The starting design was a 92-residue minibinder modelled against YhbS, a putative N-acetyltransferase from Litoreibacter, with one of its β-strands paired to a strand of the target.

Target sequence: MANIHITAARPADAKAILPMVHALATHHGDIPRVTEADLERDLSGGWLYGLIARNADGPAGYALLTRQAQAQFGLRGLDLHHLFVQPVAQGSGVGTALLKAAESLATDHGVAYIVIGANPDNEKAHGFYKSQGYDMQQATGQRFRKSLA

Starting design: MIVFDDVDVSIDVFEDDDGRIVVYRKADDHIYYTPLDEGDTVEIFVLSGGYILVIYTDKNGKTETYLFRARNERSRRVRRRTGRRSVRVYRQ

Computed backbone of the complex, before any changes:
Amino acid sequence: MANIHITAARPADAKAILPMVHALATHHGDIPRVTEADLERDLSGGWLYGLIARNADGPAGYALLTRQAQAQFGLRGLDLHHLFVQPVAQGSGVGTALLKAAESLATDHGVAYIVIGANPDNEKAHGFYKSQGYDMQQATGQRFRKSLA
Amino acid sequence: MIVFDDVDVSIDVFEDDDGRIVVYRKADDHIYYTPLDEGDTVEIFVLSGGYILVIYTDKNGKTETYLFRARNERSRRVRRRTGRRSVRVYRQ
């Protein structure tokens, strides 16, 4: 039996998480610019909540979550921003374990909801999230961004 | 044997989308997610004094054992959501 152990990521876990963040970014065609210090800062400051999954071979995956608010309803939620499983650990239940742990983390923080995004063409992910009780949401308005650096 | 003392413990046993039995165990901020393979069994003993004993046995008879002592009776929960014979829950 494959035992998957998941803990909340502490700032000291940034060293173990960073290579996986780089791997996820590379798979998406991004150029990862995040540093260990960036992750340490954001895990310490509560900008990110983290989960790290380990199996017999070591770090097997991670999740990063960010806070949201729907102020007009007085609701707080978490956005499951990253969910990553090492290629060698895929099919062993790590992704489901991380999703369940993210939901547990959200419950422990007393928030009203958890959301996750998936690429429009990732039908496997869509089917999986629906099977886990997630409802697909309608897209809302355009978002505009201004760089402040 | 792995021991967790003075914890808030939650154990949930269910079937995943692929029909595998999963034992989800949370002891404070530690989560163990254990899908059972074919031929594996799990026995969960809910004992007096706030103890929960979990014994996994694989198809070859090899065991893994976990002992949890809950902070109090309200700090433990065991929920079985499958009727599969490979899962047994004993309550004292």

All structures and binding changes described here were computational predictions, not laboratory measurements.

Binder strand 4 formed the centre of the interface, where I31 and Y33 made backbone hydrogen bonds to target I6 and I4 and laid their side chains against a target helix. Binder H30, Y32 and T34 covered target T7, H5, N3 and M1. Mostly polar contacts surrounded this strand, including a salt bridge from binder K26 to target D108. Each round modified the current lead, initially the starting design, and was judged against it.

Round 1 tested Y66K in strand 7, where the tyrosine hydrogen-bonded to target N3. The replacement was expected to reduce affinity. Lysine found no lasting contact, and binder R25 also lost its bond to N3, suggesting that the ring had helped organise this patch.

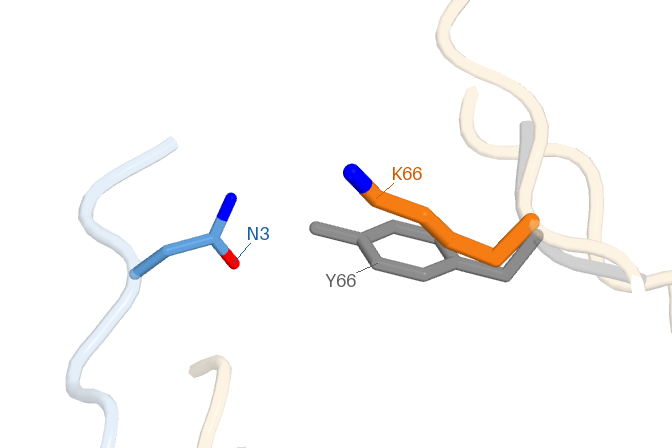
Y66K beside target N3, with the old side chain in gray, the new one in orange and the target residue in blue. Here and below, any dashes link polar atoms that lie close in one sampled model; the text follows the consensus of the predictions, so the two can differ.

In round 2, I31L altered the strand 4 residue that paired with target I6 and rested on A101. A reduction in affinity was predicted. Leucine kept the backbone bond and touched both I6 and A101, so the contacts did not explain the loss, although β-branched isoleucine generally suits a strand better.

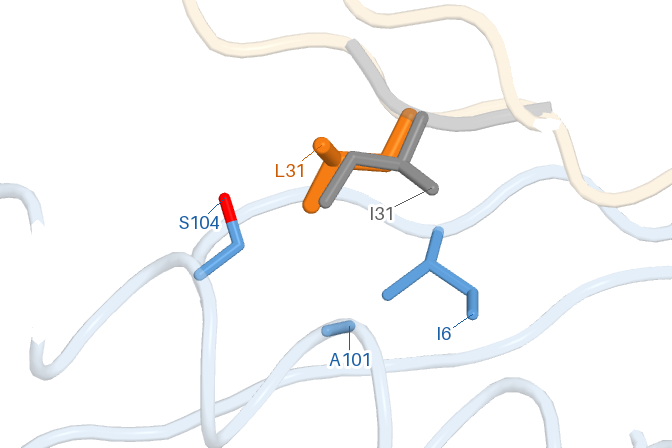
I31L with target I6, A101 and S104.

Round 3 exchanged the same isoleucine for a small polar residue, I31S, and was also expected to reduce affinity. The backbone bond to target I6 survived, but the packing on A101 disappeared. Serine was probably too small to reach the helix and, like leucine, lacked β-branching.

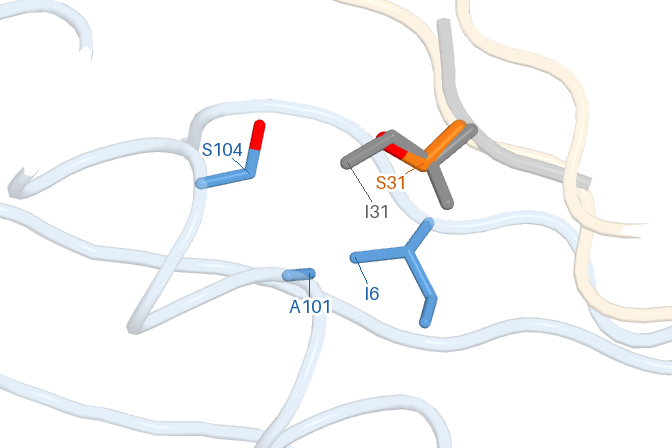
I31S with target I6, A101 and S104.

Round 4 introduced D58Y in strand 6, at an aspartate that only grazed target M1. Predicted affinity fell sharply. The binder could no longer be placed reliably, leaving the cause uncertain; the bulky ring may have disturbed its local structure.

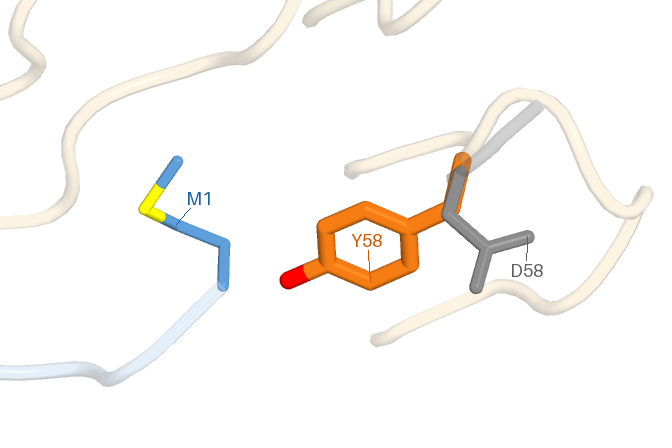
D58Y near target M1.

Y33R, in round 5, replaced the tyrosine that paired with target I4 and lay against I4, T96 and A97. This was expected to reduce affinity greatly. No dependable complex emerged, plausibly because a flexible, charged side chain was a poor substitute for a ring on this largely nonpolar surface.

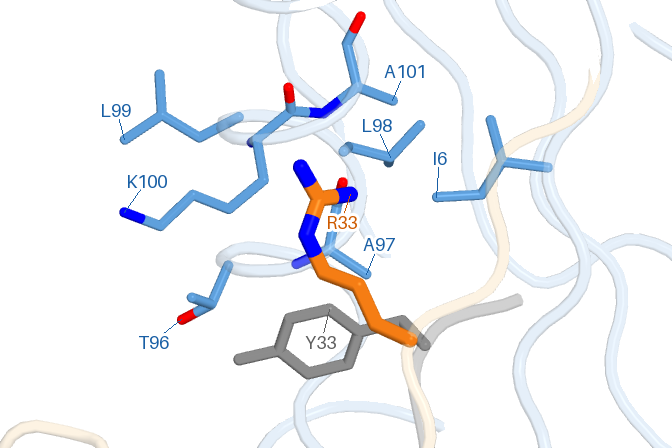
Y33R laid onto the earlier design's pose, near target I6, T96, A97, K100 and A101.

Round 6 combined Y33I+D37E+Y90F, changing the same tyrosine, a loop aspartate bonded to the backbone of target M1, and a strand 9 tyrosine without a stable target contact. Affinity was predicted to be much reduced, and the binding arrangement was uncertain. Loss of the ring at position 33 was a plausible cause, but the three effects could not be separated.

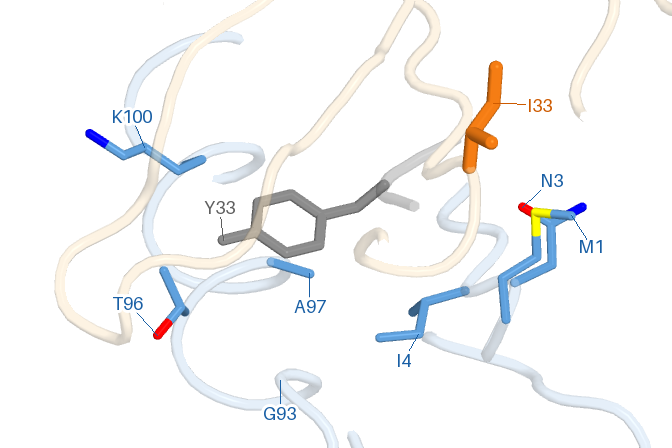
Y33I laid onto the earlier design's pose, near target I4, T96, A97 and K100.

In round 7, R20Y changed a strand 3 arginine that brushed target G91. A large reduction in affinity was expected, and the binder had no well-defined placement. So faint a contact did not account for this, though the arginine may have mattered through its charge or its role in the fold.

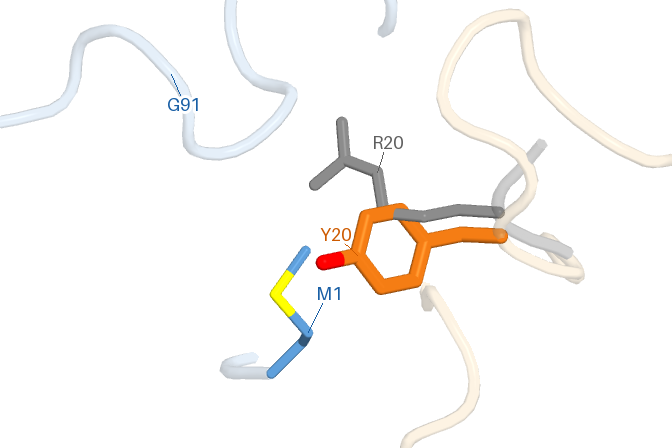
R20Y with target M1 and G91.

Round 8 made L36R in the loop after strand 4, where leucine had marginal contact with target M1. The replacement was expected to reduce affinity severely. No reliable pose remained to inspect, but a positive charge may have been unwelcome near the target's amino terminus.

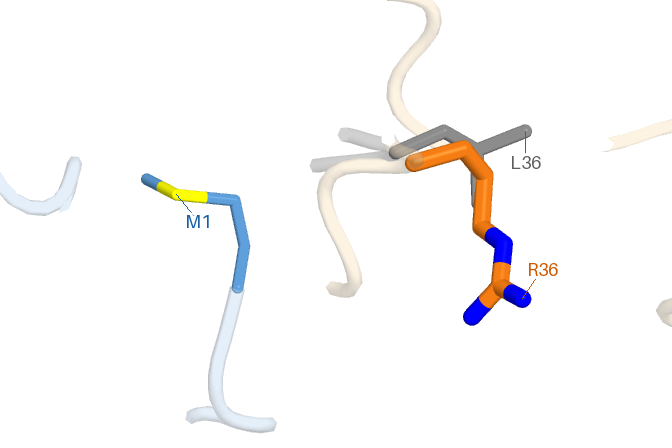
L36R near target M1.

Round 9 tested D29E+Y33Q+P35S. Besides the tyrosine on the target helix, it changed a loop aspartate lightly touching target I6, T7 and A8, and a strand 4 proline skimming M1, A2 and S92. Predicted affinity was reduced, and the docking was unresolved. No single replacement could be blamed, although the position 33 ring was again absent.

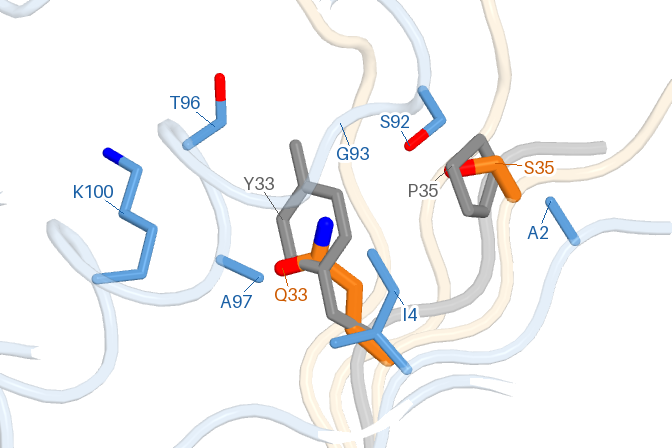
Y33Q+P35S among target A2, I4, S92, T96 and A97.

D8N, in round 10, neutralised a loop aspartate that made no persistent target contact. Affinity was expected to stay about the same. Asparagine likewise found no partner, consistent with a position outside the interface, and the starting design remained the current lead.

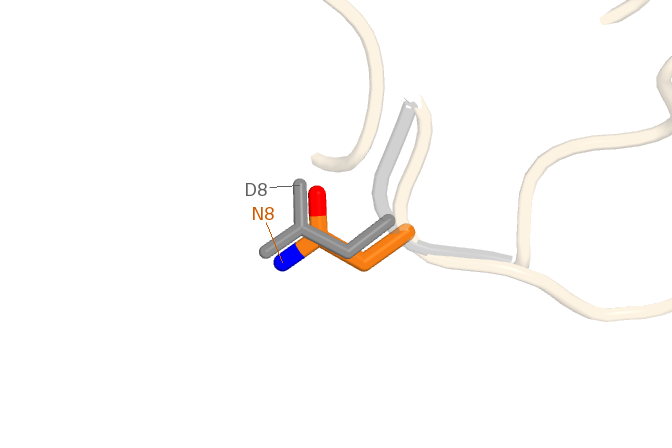
D8N, with no target residue close enough to be drawn.

Round 11 used Y32F to remove the hydroxyl from a strand 4 ring lying against target H5. This was expected to enhance affinity, and the variant became the current lead. Phenylalanine preserved the packing, suggesting that the ring sufficed and that the hydroxyl had carried a desolvation cost without a bond to the target in return.

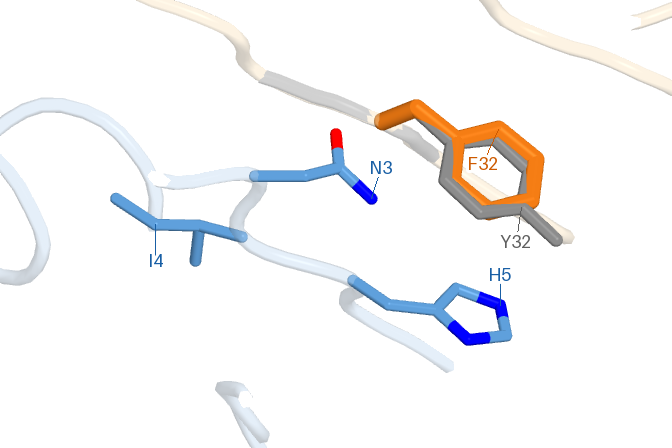
Y32F with target N3, I4 and H5.

With Y32F in place, round 12 applied Y66L to the tyrosine that had bonded to target N3. Affinity was predicted to drop steeply. Leucine did not engage the target, and binder D37 lost its bond to the M1 backbone. As with lysine, the loss extended to another residue, hinting that the tyrosine supported nearby contacts.

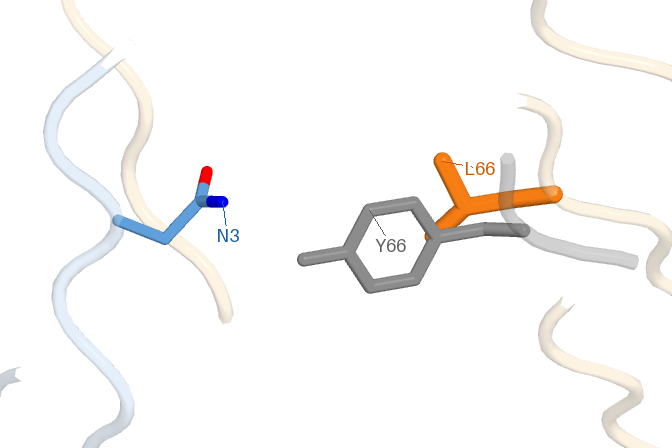
Y66L beside target N3.

Round 13 brought together D17N+H30E+P35I. The loop aspartate had hydrogen-bonded to target S131 and Q132, the histidine had bonded to H5 and leaned on H5 and T7, and the proline had scarcely reached M1, A2 and S92. The combination was expected to enhance affinity, and all three replacements were carried forward.

Binder N17 now bonded to target S131, including its backbone, E30 lay against T7, and I35 formed a backbone hydrogen bond with A2. Binder Y24 gained a bond to target S104, while R25 and Y66 lost theirs to N3. Proline lacks an amide hydrogen, so replacing it may have let the strand pairing extend, but that contribution was never isolated.

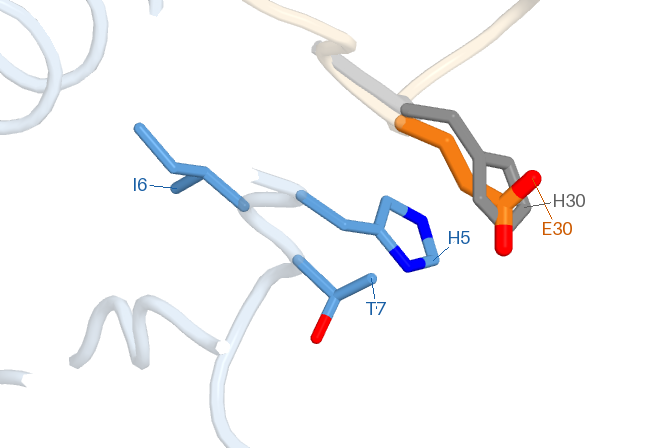
H30E with target H5, I6 and T7.

In round 14, F45Y added a hydroxyl to a strand 5 ring with no sustained target contact. Enhanced affinity was predicted, and the replacement joined the current lead. The tyrosine did not engage the target either, so any benefit was presumably indirect.

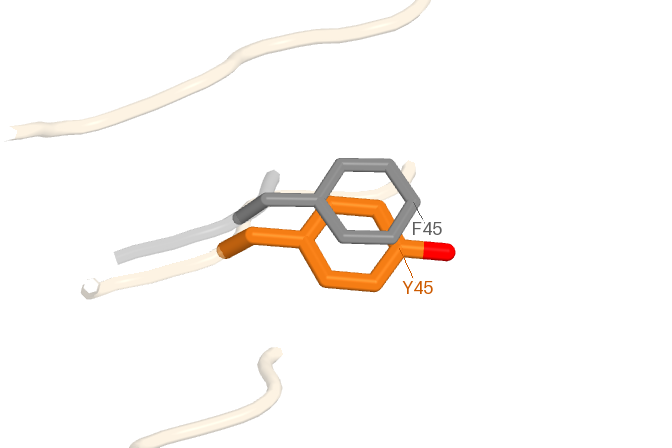
F45Y, with no target residue near enough to be shown.

Round 15 tested K26L in strand 3, where lysine hydrogen-bonded to target S104 and formed the salt bridge with D108. It was expected to reduce affinity substantially. Leucine only grazed S104, and binder D40 lost its packing on target M1, although E30 gained a bond to H5. Removing the charge pair was the likeliest cause.

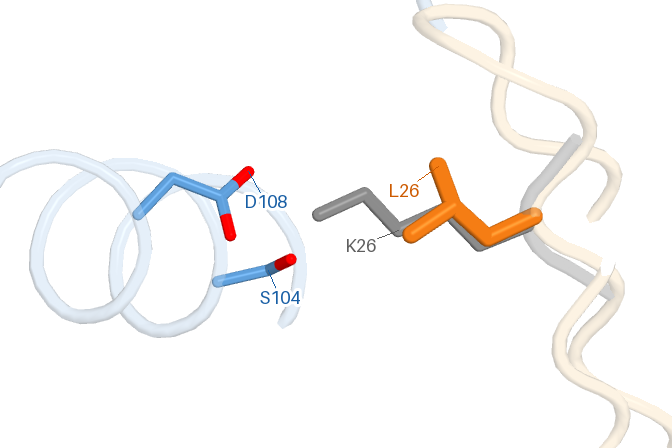
K26L opposite target S104 and D108.

Round 16 made K26Y at the same partner of target S104 and D108. Again, a large reduction in affinity was predicted. Tyrosine hydrogen-bonded to D108, while binder E30 picked up contacts with target H5 and T7, and Y33 with T96. A neutral hydrogen bond apparently could not stand in for the positive charge.

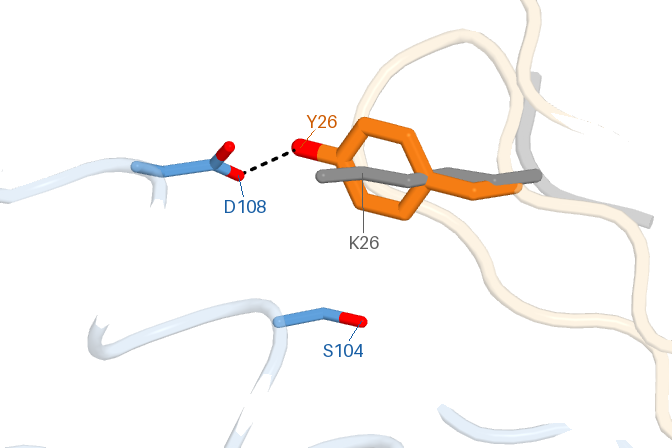
K26Y opposite target S104 and D108.

In round 17, Y56L replaced a strand 6 tyrosine resting on target M1. The change was expected to enhance affinity and was kept. Leucine still packed against M1, binder E64 gained a hydrogen bond to target N3, and E30 bonded to H5 and touched T7. The smaller side chain may have let neighbouring strands settle more closely against the target.

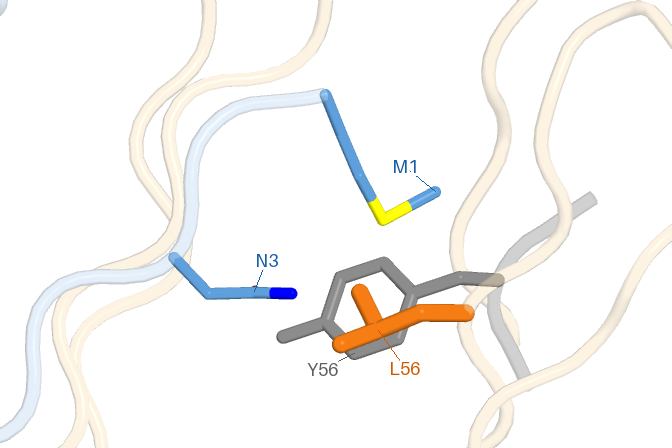
Y56L with target M1 and N3.

The best design overall carried D17N+H30E+Y32F+P35I+F45Y+Y56L. Its interface was modelled with confidence, and its predicted affinity was far above that of the starting design.

Final design: MIVFDDVDVSIDVFEDNDGRIVVYRKADDEIFYTILDEGDTVEIYVLSGGYILVILTDKNGKTETYLFRARNERSRRVRRRTGRRSVRVYRQ

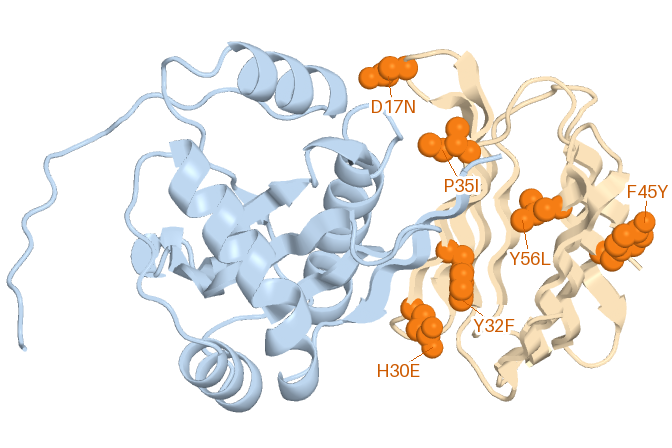
The final complex, with the target in pale blue, the binder in pale orange and side chains differing from the start as orange spheres.

The predictions favoured a binder whose strand 4 paired with target I6, I4 and A2 through positions 31, 33 and 35. They preferred isoleucine at 31 and tyrosine at 33 against the target helix, phenylalanine at 32 against H5, leucine at 56 against M1, and positively charged lysine at 26 facing S104 and D108. Binder N17, E30 and I35 were supported only as a set. In the final model, binder F14 also lay against target K100, while polar T34, D37, D40 and E64 hydrogen-bonded to N3 or the M1 backbone.

The predictions disfavoured removing the charge at binder position 26, the β-branched side chain at 31, or the tyrosines at 33 and 66. They also argued against tyrosine at 20 or 58 and arginine at 36, even though the original residues there hardly met the target.